The site on CsiE, a stationary phase inducible protein of Enterobacteriaceae, posed a problem of mixed chemistry. Its helices presented leucines and phenylalanines interspersed with arginines, so a binder had to cover greasy surface while leaving the charges solvated or paired.

Target sequence: MMPTLAPPSVLSAPQRRCQILLTLFQPGLTATTATFSELNGVDDDIASLDISETGREILRYHQLTLTTGYDGSYRVEGTVLNQRLCLFHWLRRGFRLCPSFITSHFTPALKSELKQRGIARNFYDVPIYKR

Starting minibinder, 75 residues: SLKEEIIESLRRARKALEDAVESGISDEDLEKLLDEGIKIYKVAIIYYHTTGSEEVLEEFEELDEVLEILVKMYQ

Predicted structure:
Amino acid sequence: MMPTLAPPSVLSAPQRRCQILLTLFQPGLTATTATFSELNGVDDDIASLDISETGREILRYHQLTLTTGYDGSYRVEGTVLNQRLCLFHWLRRGFRLCPSFITSHFTPALKSELKQRGIARNFYDVPIYKR
Amino acid sequence: SLKEEIIESLRRARKALEDAVESGISDEDLEKLLDEGIKIYKVAIIYYHTTGSEEVLEEFEELDEVLEILVKMYQ
Repeated sequence: MMPTLAPPSVLSAPQRRCQILLTLFQPGLTATTATFSELNGVDDDIASLDISETGREILRYHQLTLTTGYDGSYRVEGTVLNQRLCLFHWLRRGFRLCPSFITSHFTPALKSELKQRGIARNFYDVPIYKR
Repeated sequence: SLKEEIIESLRRARKALEDAVESGISDEDLEKLLDEGIKIYKVAIIYYHTTGSEEVLEEFEELDEVLEILVKMYQ
């Protein structure tokens, strides 16, 4: 029998955890284990381990607690300052680990914000960050 | 140019955060500074991914060093 291999998961464990963390900081999003299984292309057991490891890291280094509601949704609890420091630090790691995820998830929202301000022509020509 | 604007914004964010580390800053003011820094960080990531600019990467990494100091201060 010739081995026909489905491609392995495209994402490494660090990449999966980065995507979990960046998703947890998106406002208004209800995320469960199934959300992350679907996001990362892994089964629920792997997603649960990734979520647990993400929780240990943010608690250890950022004093943030990952809690689970009775509905299975995840929330990050802790000061707003620590959440911002955490998000900022992990955007830098995602820069290397998950560039396609960051580009796909942040460009549409950034474009929408720029369009609402009437600055529409070319993303690279917008002076939004000169202030 | 857009690249120059992004680099200038990264440097301004780094300098502001360095000054906050050296002189102290309220948590509320630091939150505001980080909110602005997060915006430029996202633009820089998209720009680097699109163009490969090593200059943007270098300024990104300089800013990260200051952030690690801040993270440790708040642990």

All structures and outcomes here were predicted computationally, and none was checked by experiment.

The binder's second helix ran along the target from Val80 to Phe123, while its third lay against target Phe88, Arg92 and Phe95. Every mutation was in the binder, and each variant was compared with the baseline, the best design up to that point.

## Position 44

Alanine 44 to valine enlarged a second-helix residue with no stable target contact. Versus the baseline, it was predicted to bind worse. The valine made no lasting contact either, but the binder shifted and lost the salt bridge from its Glu61 to target Arg96. Perhaps the branched side chain disturbed the binder's own packing.

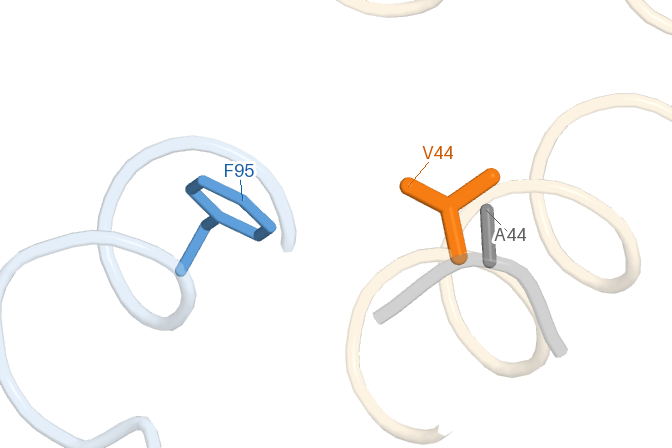
Alanine 44 to valine near target Phe95, with the old binder laid onto the new pose, the old side chain gray, the new orange and the target blue. These views use one predicted model apiece and draw its polar contacts as dashes; the discussion ignores those that don't recur across predictions.

## Positions 9, 39 and 40

Serine 9 to isoleucine, lysine 39 to phenylalanine and isoleucine 40 to tryptophan came together. Lys39 had sat near the like charge of target Arg117, while the others had no regular partner. With these introduced, binding was expected to stay about the same. Phe39 covered target Leu110, Glu113, Leu114 and Arg117, Trp40 reached Leu114, and Ile9 stayed uninvolved. Losses elsewhere, including a hydrogen bond to target Gln63, may have offset the new packing.

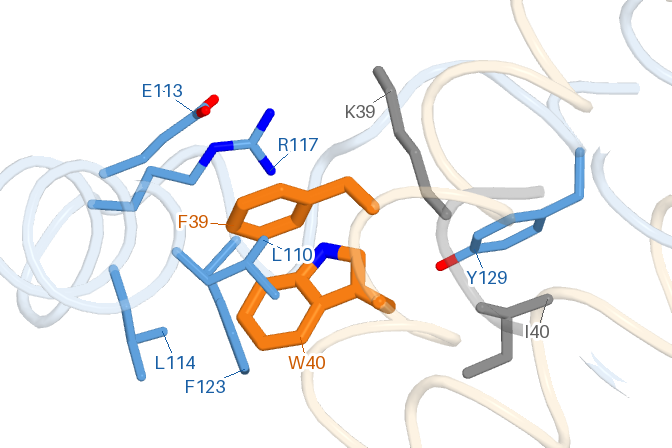
Lysine 39 to phenylalanine and isoleucine 40 to tryptophan, with target Leu110, Glu113, Leu114 and Arg117.

## Position 5

Glutamate 5 to tyrosine altered a first-helix residue that had no steady hold on the target. In a word, the prediction was neutral. Tyr5 reached target Ile119, but the Arg96 salt bridge and some packing disappeared, apparently an even trade.

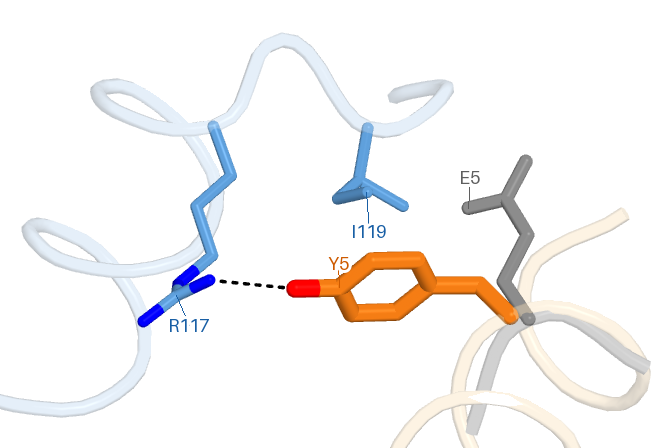
Glutamate 5 to tyrosine near target Arg117 and Ile119, with the old binder laid onto the new pose.

## Position 41

Tyrosine 41 to valine removed a ring that lay against target Phe88, Leu91 and Arg92. Once it was made, modelled recognition of the target improved greatly, and this became the baseline. Val41 kept Phe88 and Leu91, and the binder's Ile38 now reached Leu91 too. The tyrosine had probably been too bulky to let the helix settle.

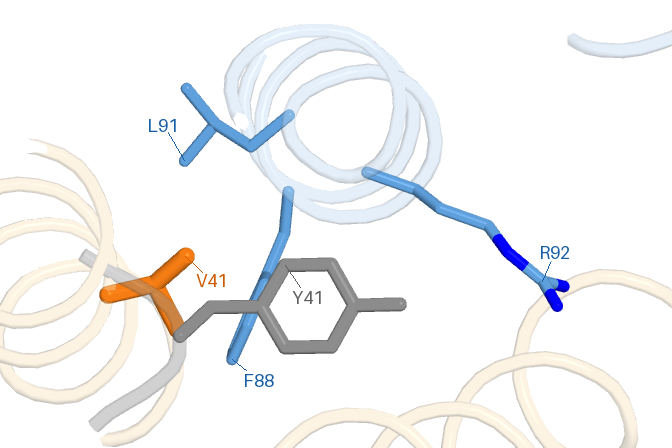
Tyrosine 41 to valine, with target Phe88, Leu91 and Arg92.

## Position 30

Next came leucine 30 to tryptophan, at a contact with target Leu81. Relative to the baseline, predicted binding deteriorated sharply. The indole found no partner beyond Leu81, and the binder's Leu67 lost target His89. The ring may have fitted poorly, though the contacts hardly explained so large a drop.

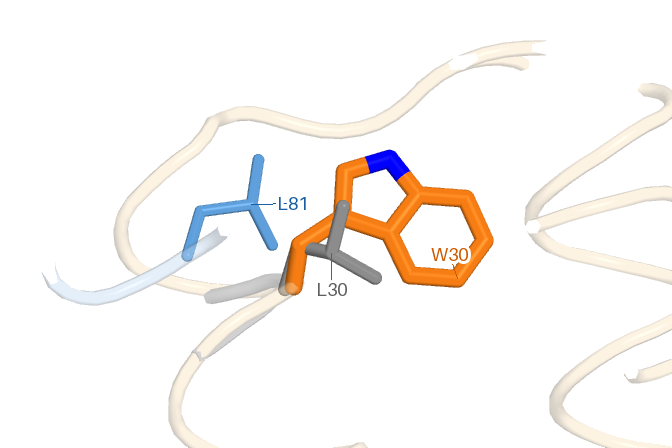
Leucine 30 to tryptophan, with target Leu81.

## Position 41 again

Valine 41 to isoleucine added one carbon against target Phe88 and Leu91. This variant was computed to bind far worse than the baseline. Both contacts survived, while the binder's Leu67 again lost target His89. Taken with the tyrosine result, this suggested room for a valine and little more.

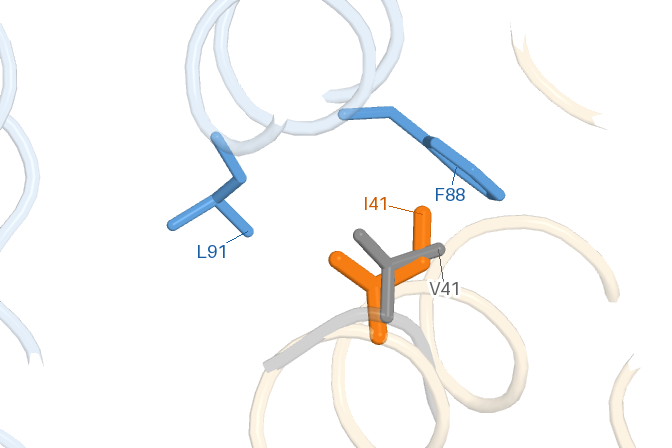
Valine 41 to isoleucine, with target Phe88 and Leu91.

## Positions 31, 39 and 63

This variant combined glutamate 31 to isoleucine, lysine 39 to phenylalanine and leucine 63 to phenylalanine. On the target, Glu31 had touched Val80 and Leu81, Lys39 had grazed Glu113, and Leu63 had met Phe88. With all three introduced, predicted binding improved, and they were carried forward.

Ile31 and Phe63 kept the same partners, while Phe39 spread over target Leu110, Glu113, Leu114, Arg117 and Ile119. Replacing charges beside hydrophobic surface plausibly helped, but no single mutation could take the credit, and Phe39 had already appeared in a neutral combination.

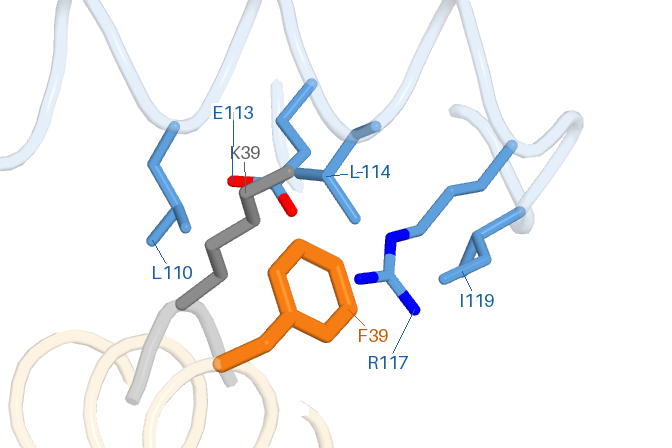
Lysine 39 to phenylalanine, with target Leu110, Glu113, Leu114, Arg117 and Ile119.

## Position 70

Leucine 70 to tryptophan changed a third-helix residue resting on target Leu85. The one-word summary of the prediction was worse. The tryptophan only brushed Leu85, and the binder shifted, losing the hydrogen bond from its His49 to the backbone of target Phe95. The indole probably could not occupy the leucine's space.

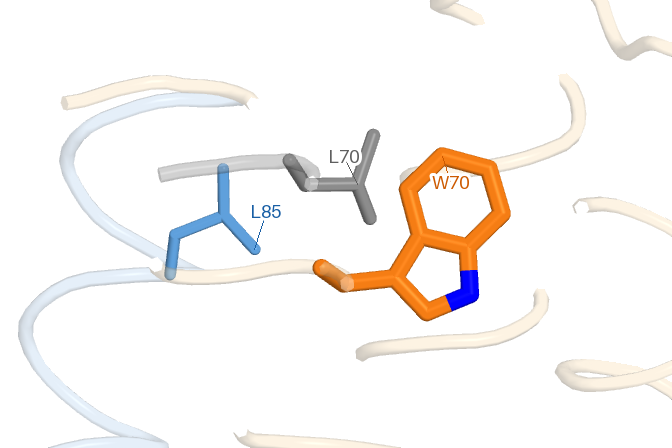
Leucine 70 to tryptophan, with target Leu85.

## Positions 39, 61 and 67

Phenylalanine 39 to proline came with glutamate 61 to tyrosine and leucine 67 to valine. Phe39 had covered the target's Leu114 patch, Glu61 had paired with Arg96, and Leu67 had touched Phe88, His89 and Arg92. With these made, modelled recognition deteriorated severely.

In a shifted pose, Pro39 merely grazed target Glu113, Tyr61 hydrogen-bonded to Arg96, and Val67 kept only Phe88. A proline within a helix was the obvious suspect, although it was not tested alone.

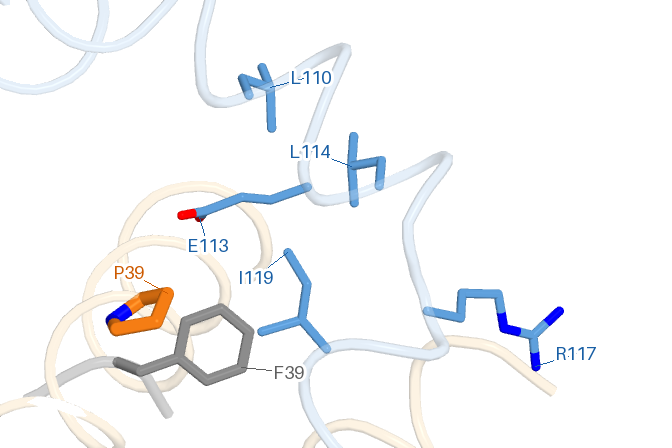
Phenylalanine 39 to proline, with target Leu110, Glu113, Leu114 and Arg117.

## Positions 34, 36 and 67

Leucine 34 to tryptophan accompanied glutamate 36 to aspartate and leucine 67 to tyrosine. Leu34 had sat among target Arg84, Leu85 and Phe88, Glu36 had paired with Arg117, and Leu67 had adjoined Phe88. Relative to the baseline, predicted binding fell steeply.

Asp36 kept the salt bridge, and Trp34 and Tyr67 added hydrogen bonds to the target's Arg84 backbone and His89, respectively. However, the binder's Leu17 and Ile38 both lost target Phe88, suggesting that the two large rings crowded it.

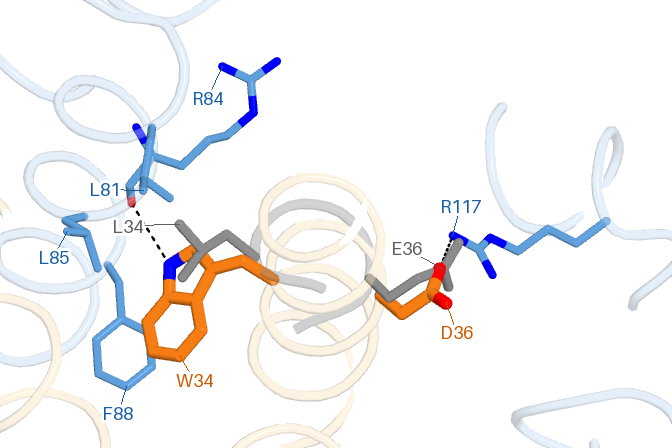
Leucine 34 to tryptophan and glutamate 36 to aspartate, with target Arg84, Leu85, Phe88 and Arg117.

## Position 60

Phenylalanine 60 to valine shrank a side chain lying on target Arg92 and Phe95. It was predicted to bind about as well as the baseline, which was retained. Val60 still met Phe95, so the ring's reach to Arg92 seemed dispensable.

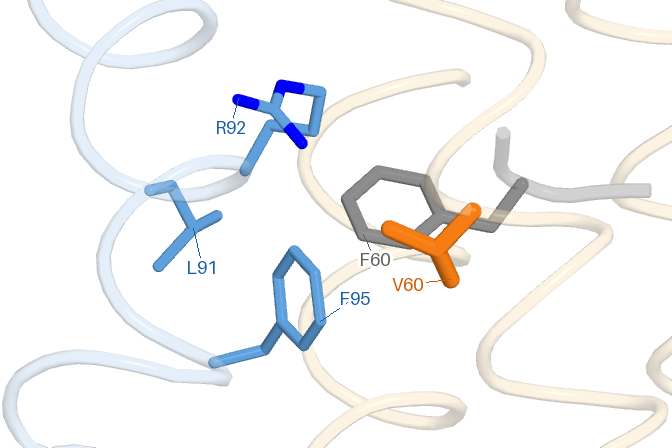
Phenylalanine 60 to valine, with target Leu91, Arg92 and Phe95.

## Position 67

Leucine 67 to tyrosine was now tried alone, at the contact with target Phe88, His89 and Arg92. On its introduction, computed binding weakened. Tyr67 kept those partners and hydrogen-bonded to His89, but the binder's Leu70 came off target Leu85. The new bond apparently did not repay the added bulk.

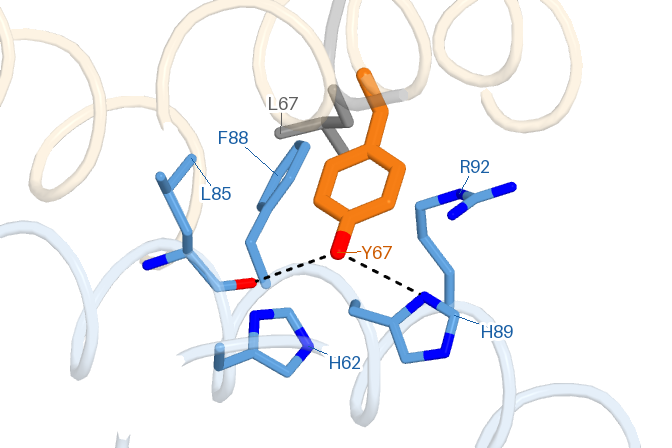
Leucine 67 to tyrosine, with target Leu85, Phe88, His89 and Arg92.

## Positions 39, 57 and 67

Phenylalanine 39 to isoleucine, leucine 57 to aspartate and leucine 67 to phenylalanine altered contacts around target Leu114, Phe95 and Phe88, respectively. Put in a word, the prediction was worse. Ile39 lost target Leu110 and Ile119, Phe67 lost Arg92, and Asp57 stayed on Phe95 while pairing with Arg96. Lost coverage, extra bulk or a charge beside a ring could each have been responsible.

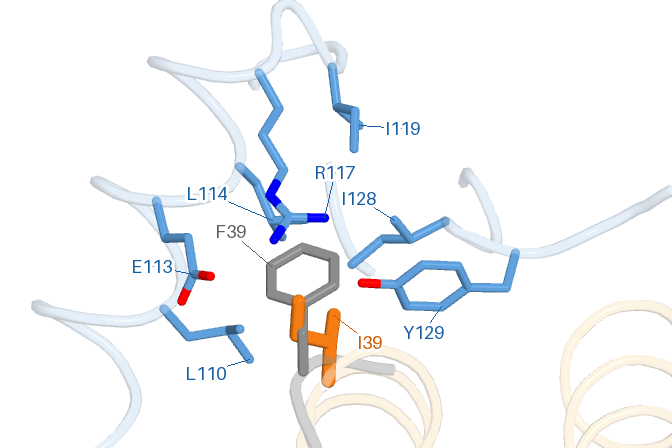
Phenylalanine 39 to isoleucine, with target Leu110, Leu114, Arg117 and Ile119.

## Position 34

Leucine 34 to glutamate changed the residue nestled among target Arg84, Leu85 and Phe88. Once it was made, predicted recognition deteriorated greatly. The binder could not be placed reliably, so no new contacts could be read. Burying a carboxylate there likely cost more than the nearby arginine could return.

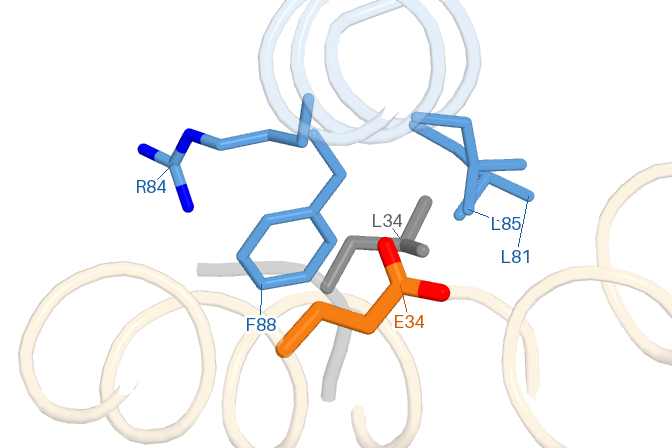
Leucine 34 to glutamate, with target Leu81, Arg84, Leu85 and Phe88.

## Position 67 again

Leucine 67 to alanine left just a methyl group where the side chain had met target Phe88, His89 and Arg92. Relative to the baseline, predicted binding improved, and the alanine was kept. It still touched Phe88 and Arg92, and the pose shifted, bringing the binder's Ser9 onto target Phe123, Val41 onto Arg92 and His49 onto Ser100. Some other contacts were lost, but the smaller residue seemed to let the helices seat better overall.

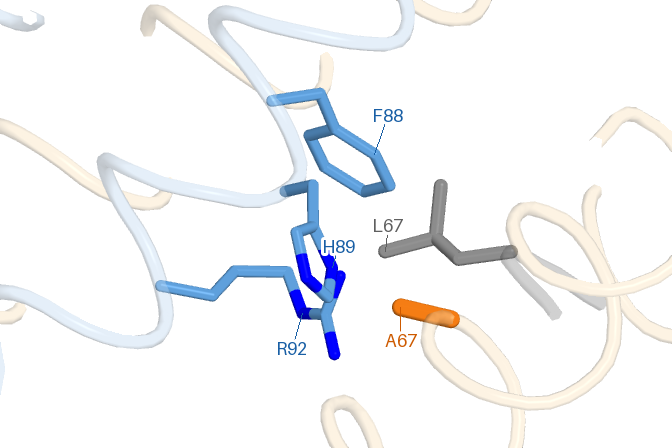
Leucine 67 to alanine, with target Phe88, His89 and Arg92.

## Position 39

Phenylalanine 39 to leucine replaced the ring now covering target Leu110, Glu113, Leu114, Arg117 and Arg121. Versus the baseline, it was modelled to bind about equally well, and Phe39 stayed. The leucine gave up Leu110 and Arg121 but gained target Ile119, suggesting that this patch did not require an aromatic ring.

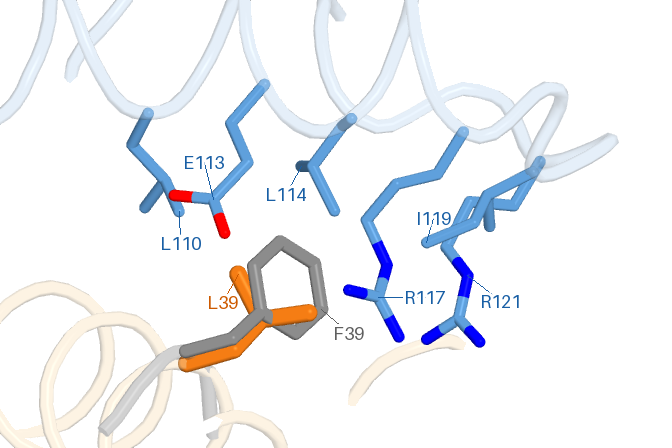
Phenylalanine 39 to leucine, with target Leu110, Leu114, Ile119 and Arg121.

## Position 12

Arginine 12 to lysine conserved a first-helix charge that only skimmed target Phe123 and Tyr124. With lysine introduced, binding was expected to remain much the same, and the baseline stood. Lys12 made no lasting contact, consistent with a peripheral role.

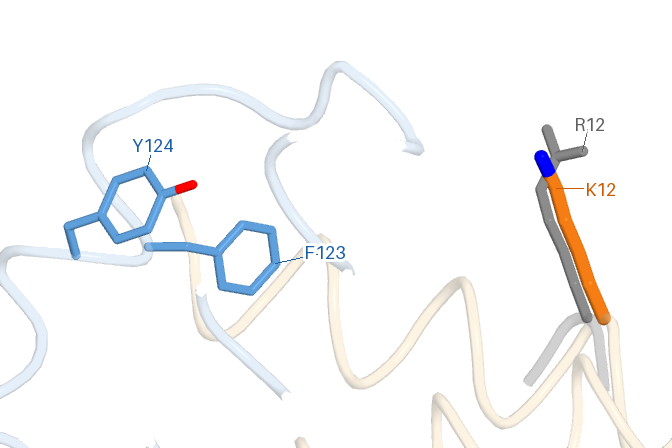
Arginine 12 to lysine, with target Phe123 and Tyr124.

## Back to position 67

Alanine 67 to methionine lengthened the side chain facing target Phe88 and Arg92. In a word, predicted binding was worse. Met67 kept both partners, but the binder's Ser9 lost target Phe123 and its Val41 lost Arg92. The extra length appeared to undo part of the seating that alanine had allowed.

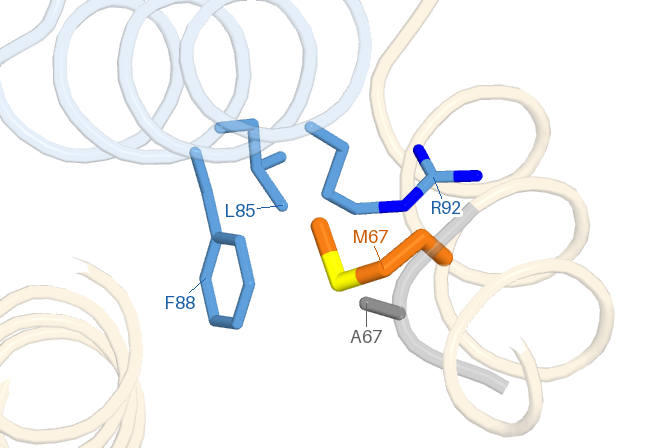
Alanine 67 to methionine near target Leu85, Phe88 and Arg92, with the old binder laid onto the new pose.

## Position 42

Lysine 42 to isoleucine replaced a residue that lay along target Leu91, Phe106 and Leu110 and formed a salt bridge with Glu113. With this made, modelled recognition continued essentially unaltered, and the lysine was retained. Ile42 kept the packing without the salt bridge, so the lysine's hydrocarbon stem probably mattered more than its charge.

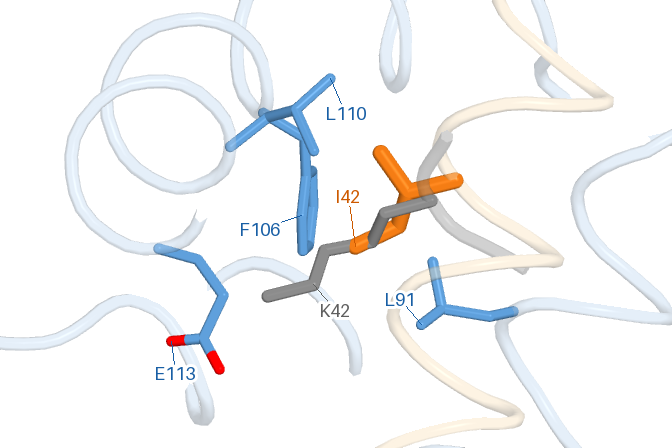
Lysine 42 to isoleucine, with target Leu91, Phe106, Leu110 and Glu113.

## The best design and the target's preferences

The best design carried glutamate 31 to isoleucine, lysine 39 to phenylalanine, tyrosine 41 to valine, leucine 63 to phenylalanine and leucine 67 to alanine. It was predicted to bind far better than the start, with a confidently modelled interface.

Its sequence: SLKEEIIESLRRARKALEDAVESGISDEDLIKLLDEGIFIVKVAIIYYHTTGSEEVLEEFEEFDEVAEILVKMYQ

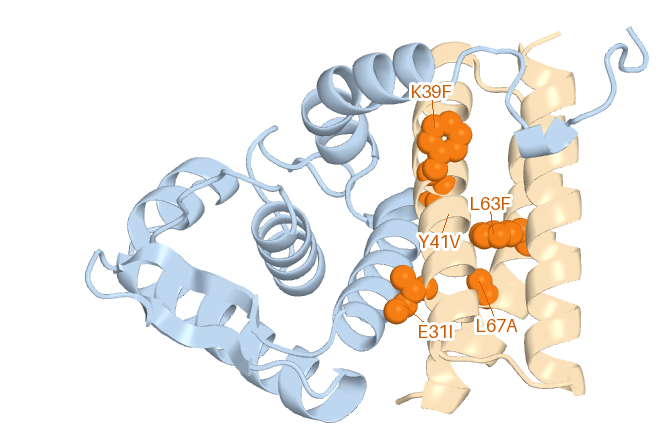
The whole final complex, with the target pale blue, the binder pale orange and the side chains that differ from the start as orange spheres.

The predictions favored a hydrophobic face closely sized to the target helix bearing Phe88, Leu91 and Arg92. The clearest preferences were for small binder residues there: valine over tyrosine or isoleucine at 41, and alanine over leucine, methionine or tyrosine at 67. Leucine was preferred to the alternatives tried at 30, 34 and 70. The binder's Ile31, Phe39 and Phe63 were favored as a set, with leucine serving about equally at 39, against the target's Leu114 patch. Positions 42 and 60 accepted other hydrophobic side chains, and changes in the first helix made little difference.

Around this core, binder carboxylates paired with target Arg84, Arg92, Arg96 and Arg117, although their individual worth was not isolated. The predictions argued against tryptophan at 30 or 70, glutamate at 34, valine at 44 and, less certainly, proline within the second helix. Near target Phe88, they favored a close fit over an extra hydrogen bond.